The target is an ABM domain-containing protein.

Target sequence: MLGPRHRRARDGVAFAVVIEVDNSREDPEEGRRGLREELLPVLRGLPGFQSAQLMAAHERGLGFACVVFATREQAEELAGWFTVGAVIRPGVTVVRNEVIEVVASA

Starting minibinder sequence: MEEERIIEERLRELYGIARRLRERGLIENAERAERKARKQERIYEEYRRTGIPDVEEVAEGVREVLLTLRLIDYFYSGAV

Every structure and every statement about binding here comes from computation, not from experiment.

Step 1 makes two binder changes in helix 3, Ile72Val and Phe75Arg. Ile72 rests on target Trp81 and Phe82, and Phe75 on target Leu39, Phe82, Ile88 and Arg89. The variant scores below the starting design, which remains the template. No reliable binding pose emerges. A charge among hydrophobic residues, close to another arginine, is a likely cause, though the smaller valine may contribute.

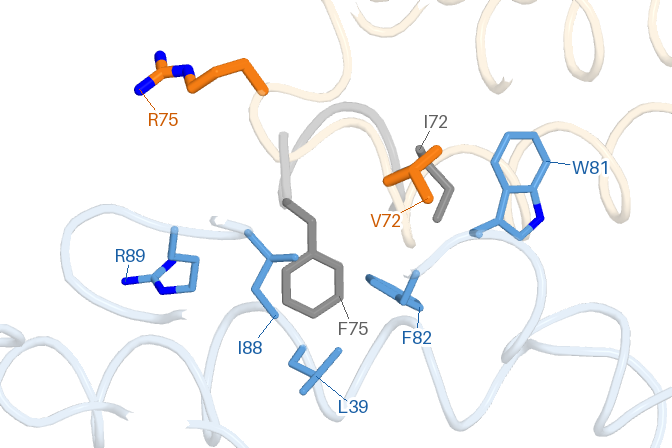
Phe75Arg and Ile72Val overlaid on the earlier pose near target Leu39, Trp81, Phe82, Ile88 and Arg89, with old side chains gray, new ones orange and target residues blue. Throughout, dashed lines are the polar contacts of just the one model drawn; the discussion ignores those that don't recur across predictions.

Step 2 tries Asn29Ile in helix 2 and Leu71Ile in helix 3. Asn29 touches target Trp81, and Leu71 touches target Leu39 and Val42. The pair is predicted to be beneficial and enters the template. Ile29 stays on Trp81, while Ile71 also reaches target Leu43, Leu46 and Leu78. Binder Leu67 picks up target Val42, and binder Tyr74 gains packing and a hydrogen bond with target Gly34. Fuller hydrophobic packing probably helps, but neither change is tested alone.

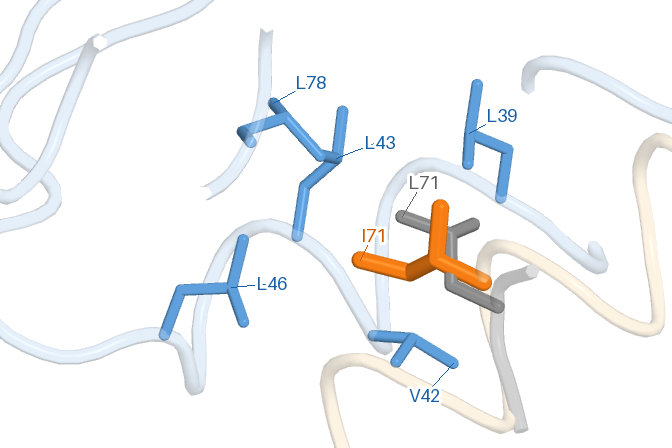
Leu71Ile with target Leu39, Val42, Leu43, Leu46 and Leu78.

Step 3 combines Ala33Ser, Ile72Tyr and Ala79Val. Ala33, in helix 2, lies against target Trp81, Ile72 against target Trp81 and Phe82, and Ala79, at the end of helix 3, against target Val87 and Ile88. The result scores far below the template and cannot be placed with confidence. All three side chains grow, so crowding is plausible.

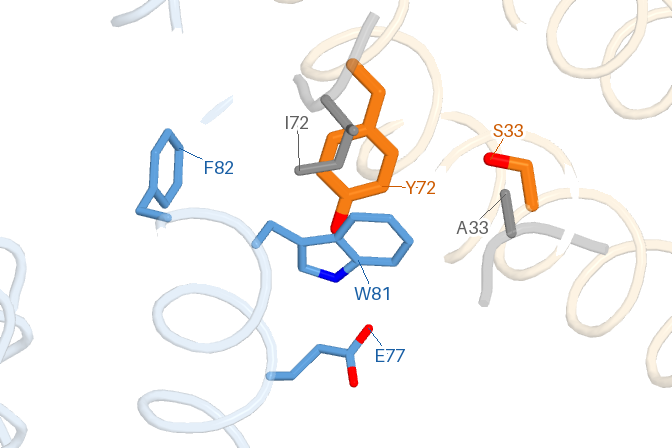
Ile72Tyr and Ala33Ser with target Glu77, Trp81 and Phe82.

Step 4 introduces Ile29Glu, Phe75Trp and Ala79Gly. Ile29 meets target Trp81, Phe75 sits among target Leu39, Phe82, Ile88 and Arg89, and Ala79 meets target Val87 and Ile88. The set is predicted to be strongly deleterious. With the pose uncertain, the cause is open: tryptophan may be too large, glutamate adds charge beside an aromatic ring, and glycine can loosen a helix.

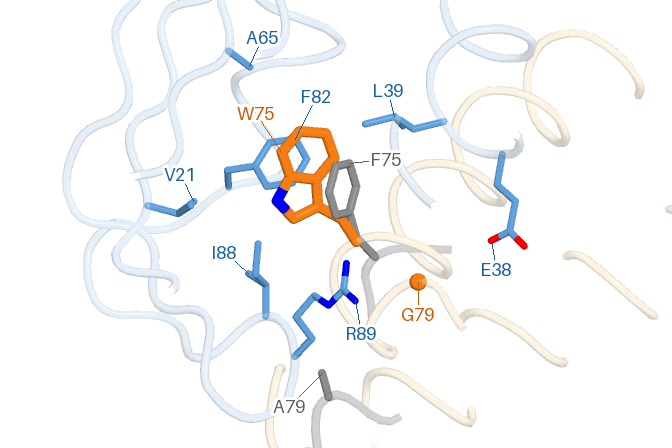
Phe75Trp and Ala79Gly with target residues including Leu39, Phe82, Ile88 and Arg89.

Step 5 makes Glu64Asp and Tyr74Phe in helix 3. Glu64 touches target Pro47. Tyr74 lies along target Gly34, Glu38, Leu39 and Arg89, hydrogen bonding to Arg89 and the Gly34 backbone. This variant scores above the template and replaces it. Both new residues keep the same packing partners, while those hydrogen bonds disappear. The hydroxyl seems dispensable, though the contacts do not explain the gain.

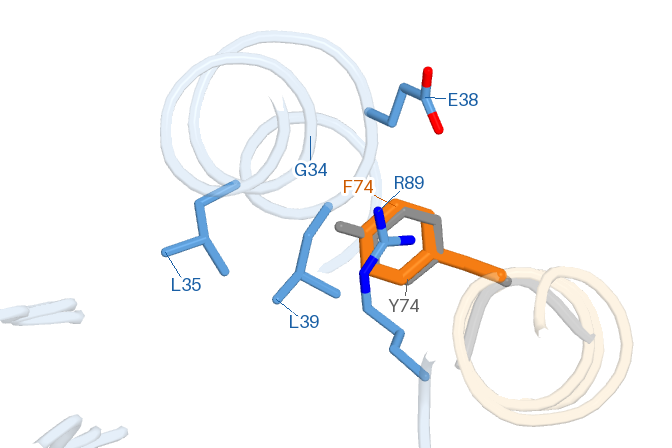
Tyr74Phe with target Gly34, Leu35, Glu38, Leu39 and Arg89.

Step 6 tests Phe74Asn and Phe75Ile, replacing neighboring rings whose partners include target Leu39 and Arg89. It scores far below the template. Asn74 only grazes Arg89, and Ile75 loses it. Binder Leu67 also leaves target Val42 and Gly45, and binder Ile71 leaves target Leu39. The rings may together help seat the whole helix.

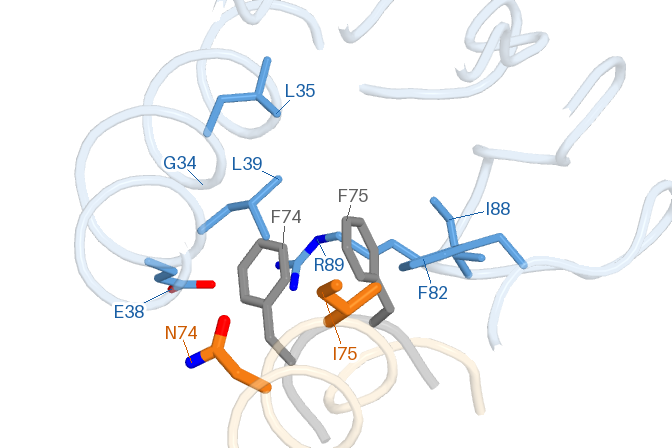
Phe75Ile and Phe74Asn with target Glu38, Leu39, Phe82, Ile88 and Arg89.

Step 7 pairs Ala33Gly with Tyr76Ala. Ala33 touches target Trp81, while Tyr76 in helix 3 hydrogen bonds to that residue's backbone and leans on target Phe82 and Ile88. The prediction is strongly deleterious, with no dependable pose. Alanine can replace neither the ring nor its hydroxyl, and glycine may also destabilize helix 2.

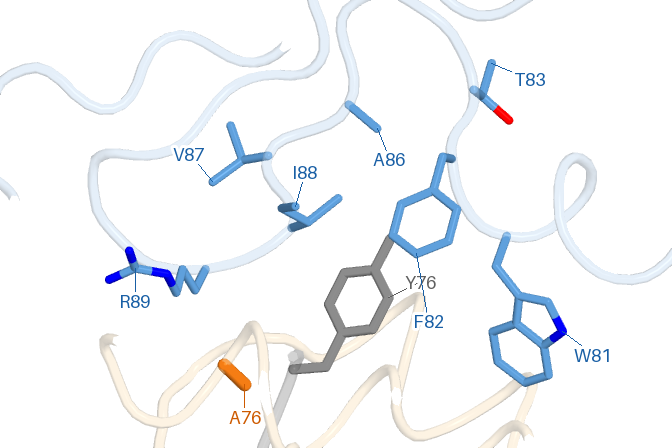
Tyr76Ala with target Trp81, Phe82, Ile88 and nearby loop residues.

Step 8 brings Leu67Ile and Arg70Lys into helix 3. Leu67 contacts target Val42 and Gly45, and Arg70 just brushes Val42. The design scores above the template, and both changes carry forward. Ile67 adds target Leu46, Lys70 remains peripheral, and binder Ile71 loses target Leu78. The new hydrophobic contact is a plausible reason, although the two changes are not separated.

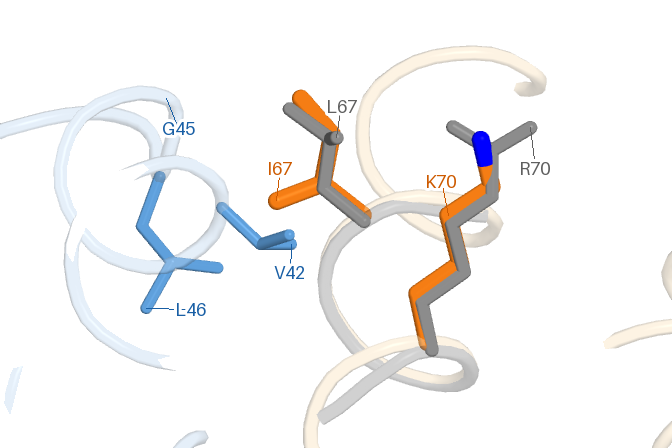
Leu67Ile and Arg70Lys with target Val42, Gly45 and Leu46.

Step 9 tries Ile67His and Ile71Val. Ile67 covers target Val42, Gly45 and Leu46, and Ile71 covers target Leu39, Val42, Leu43 and Leu46. The pair scores far below the template. His67 hydrogen bonds to the Gly45 backbone but gives up Val42, Val71 loses Leu39, and binder Phe75 loses target Arg89. The new bond apparently cannot offset the thinner packing.

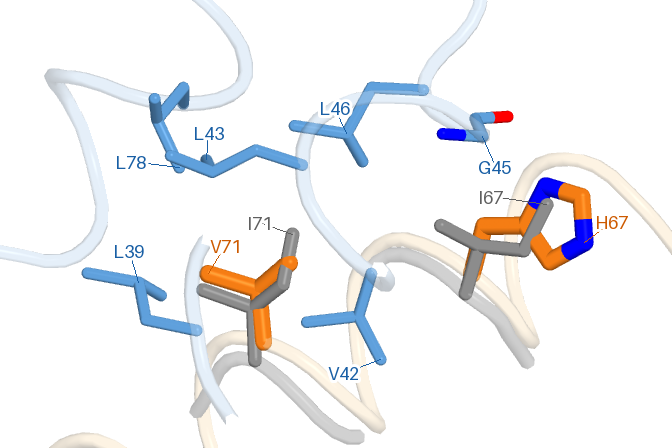
Ile71Val and Ile67His with target Leu39, Val42, Leu43, Gly45 and Leu46.

Step 10 makes Arg10Tyr and Ala18Val in helix 1 and Leu26Lys in the following loop. None of the old residues touches the target consistently. The trio is predicted to be beneficial and joins the template. The new residues also lack stable target contacts, though binder Ala79 now meets target Arg89. An indirect effect on the fold is possible, but the contacts offer no clear explanation.

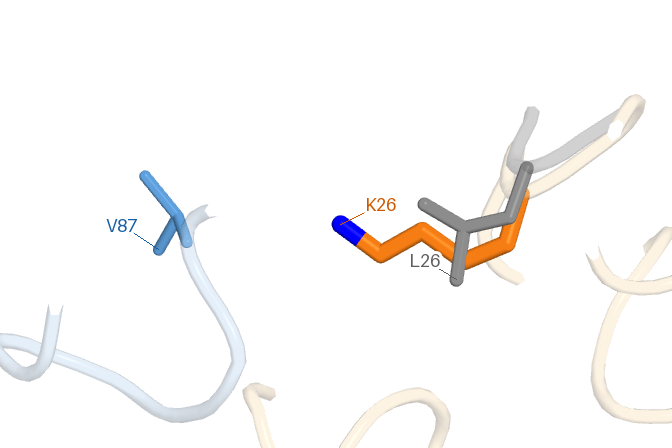
Leu26Lys with target Val87.

Step 11 combines Ile67Leu, Ile72Val and Ala79Asn. Ile67 lies on target Val42, Gly45 and Leu46, Ile72 on target Trp81 and Phe82, and Ala79 on target Arg89. The variant scores far below the template. Leu67 loses Leu46, Val72 loses Phe82, and Asn79 only skims target Pro90. Binder Phe75 also parts from Arg89. These losses probably add up, despite binder Ile71 regaining target Leu78.

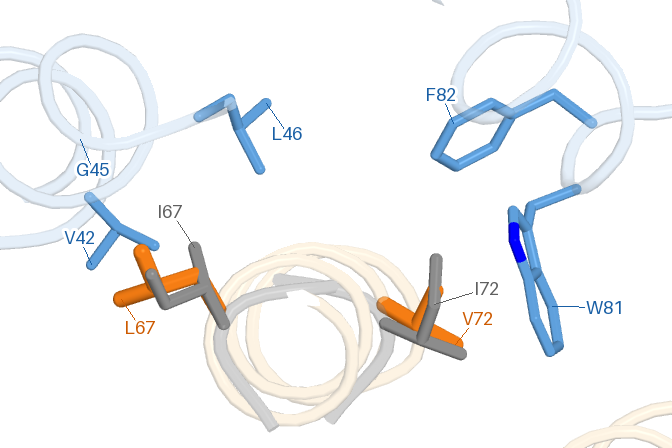
Ile67Leu and Ile72Val with target Val42, Gly45, Leu46, Trp81 and Phe82.

Step 12 tests Ile67Leu, Lys70Tyr and Ala79Asp. Ile67 and Ala79 start with the same partners as in step 11, and Lys70 hardly reaches target Val42. The changes are predicted to be strongly deleterious. Tyr70 stays marginal, Leu67 again loses target Leu46, and Asp79 trades target Arg89 for a glancing contact with Pro90. Both steps put leucine at 67 and a polar residue at 79, so either could be responsible.

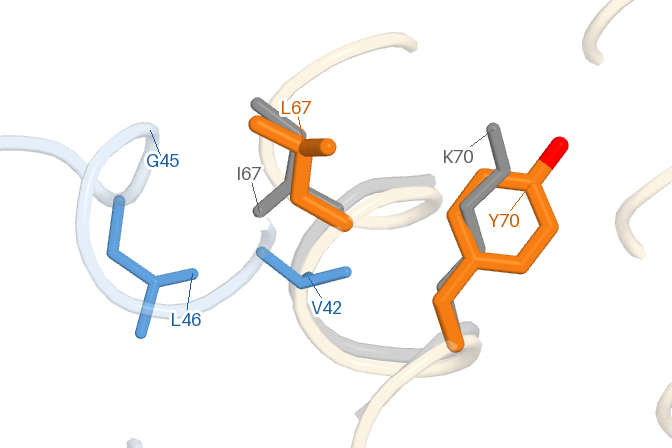
Ile67Leu and Lys70Tyr with target Val42, Gly45 and Leu46.

Step 13 introduces Asp64Leu, Ile71Met and Gly78Asp. Asp64 touches target Pro47, Ile71 sits among target Leu39, Val42, Leu43 and Leu46, and Gly78 grazes target Pro90. The result scores far below the template. Positions 64 and 78 keep their partners, but Met71 loses Leu43 and Leu46. Target Arg89 gains a backbone hydrogen bond with binder Phe75 and loses binder Ala79. Flexible, unbranched methionine may fill this patch less well than isoleucine.

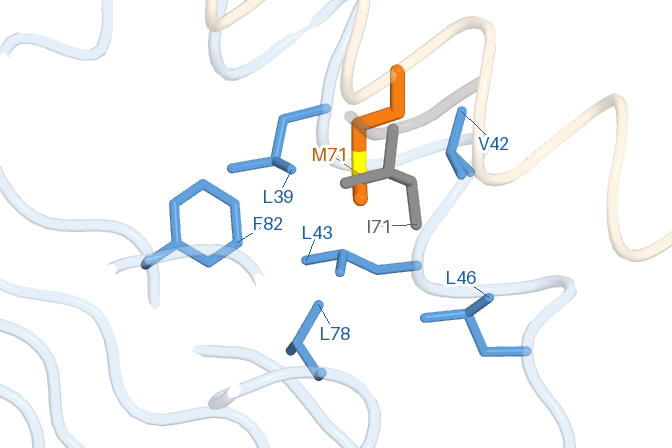
Ile71Met with target Leu39, Val42, Leu43, Leu46, Leu78 and Phe82.

Step 14 makes Ile29Leu, Ile71Val and Phe75Leu. Ile29 touches target Trp81, while Ile71 and Phe75 occupy adjoining patches that share target Leu39. A strongly deleterious effect is predicted. Leu29 keeps Trp81, but Val71 loses Leu39 and Leu75 loses target Ile88. Binder positions 74, 75 and 79 stop packing against target Arg89. Smaller side chains probably underfill the site, despite new hydrogen bonds from Leu75 to Arg89 and from binder Lys26 to target Val87.

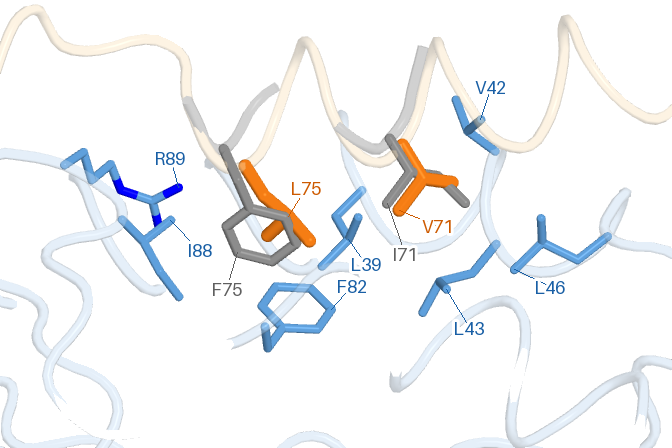
Ile71Val and Phe75Leu with target Leu39, Val42, Phe82, Ile88 and Arg89.

Step 15 pairs Arg32His with Tyr76Phe. Arg32, in helix 2, lies over target Gly80 and Trp81 and hydrogen bonds to the Gly80 backbone, while Tyr76 bonds to the Trp81 backbone. The variant scores far below the template. His32 retains only Trp81, and Phe76 still rests on target Phe82 and Ile88. Both hydrogen bonds vanish, as does one between the binder's Phe74 backbone and target Arg89, suggesting that polar anchoring matters here.

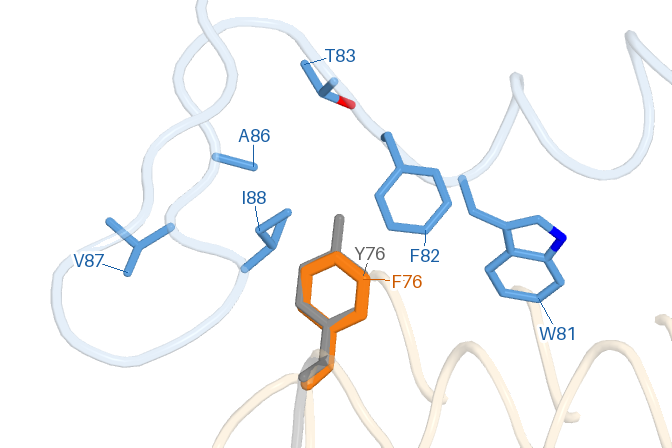
Tyr76Phe with target Trp81, Phe82, Ile88 and nearby loop residues.

Step 16 tries Phe74Tyr, Phe75Tyr and Ala79Val. All three old residues touch target Arg89, and both rings also meet target Leu39. The set is predicted to be strongly deleterious. The rings keep their partners, and binder Tyr74, Tyr75 and Ser77 gain hydrogen bonds, but Val79 has no lasting target contact. The contacts explain this poorly, though burying a hydroxyl at 75 may be costly.

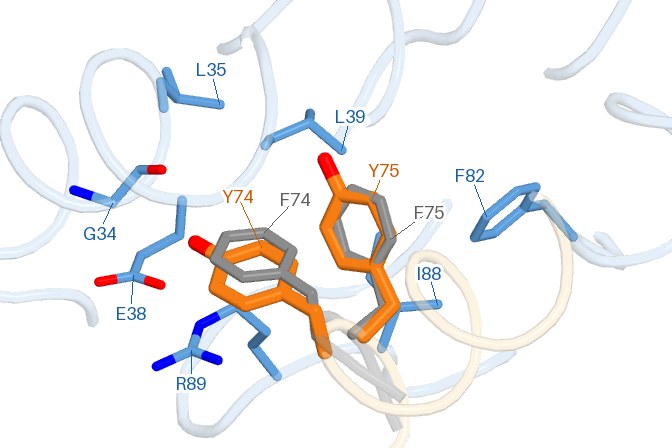
Phe74Tyr and Phe75Tyr with target Gly34, Glu38, Leu39, Phe82, Ile88 and Arg89.

Step 17 tests Asp64Ile and Ile71Tyr. Asp64 meets target Pro47, and Ile71 meets target Leu39, Val42, Leu43 and Leu46. The pair scores far below the template and yields no trustworthy pose. Tyrosine may be too bulky at 71, though a hydrophobic residue at 64, as in step 13, could share the blame.

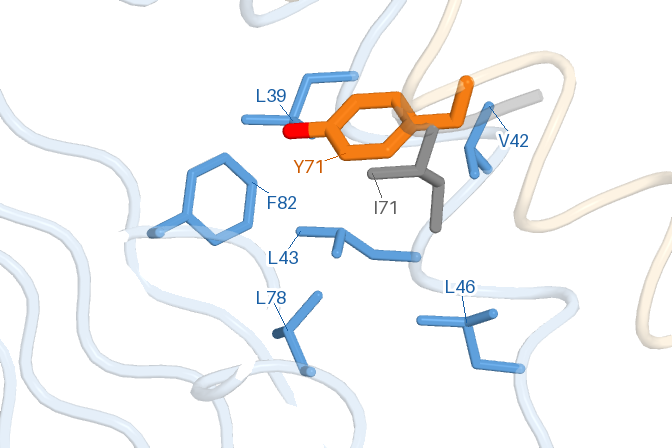
Ile71Tyr with target Leu39, Val42, Leu43, Leu46, Leu78 and Phe82.

The best design is the template from step 10, which scores far above the start and has a confidently predicted interface. It carries Arg10Tyr, Ala18Val, Leu26Lys, Asn29Ile, Glu64Asp, Leu67Ile, Arg70Lys, Leu71Ile and Tyr74Phe.

Final sequence: MEEERIIEEYLRELYGIVRRLRERGKIEIAERAERKARKQERIYEEYRRTGIPDVEEVAEGVRDVLITLKIIDFFYSGAV

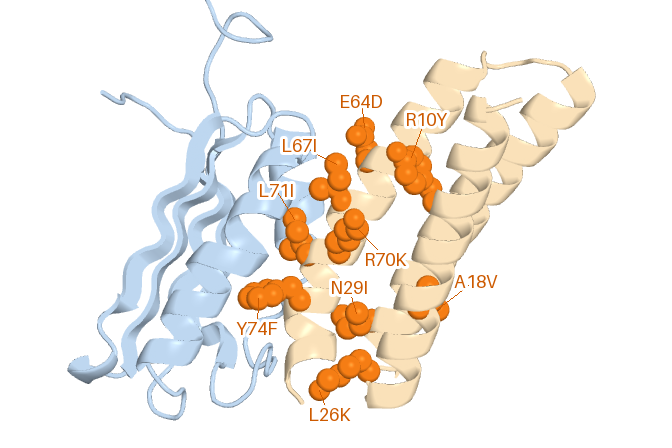
The final complex, with the target pale blue, the binder pale orange and side chains that differ from the start as orange spheres.

The predictions favor a binder whose helix 3 presents closely fitted hydrophobic side chains. Isoleucines at 67 and 71 cover the patch around target Val42 and Leu46, and Ile72 spans target Trp81 and Phe82. Phenylalanines at 74 and 75 lie between target Leu39 and Arg89, with a small alanine at 79. Binder Ile29, Thr68 and Leu69 surround target Trp81. Polar anchors complete the site: binder Arg32 and Tyr76 bond to the target backbone, and binder Lys36 forms a salt bridge with target Glu77.

Because the changes come in groups, each warning is an inference. The predictions disfavor shrinking or enlarging binder positions 71 and 72, methionine at 71, any tested replacement of Phe75 or Ala79, hydrophobic residues at 64, and removing the hydrogen bonds at 32 and 76 together. Extra hydrogen bonds do not appear to make up for lost hydrophobic fit.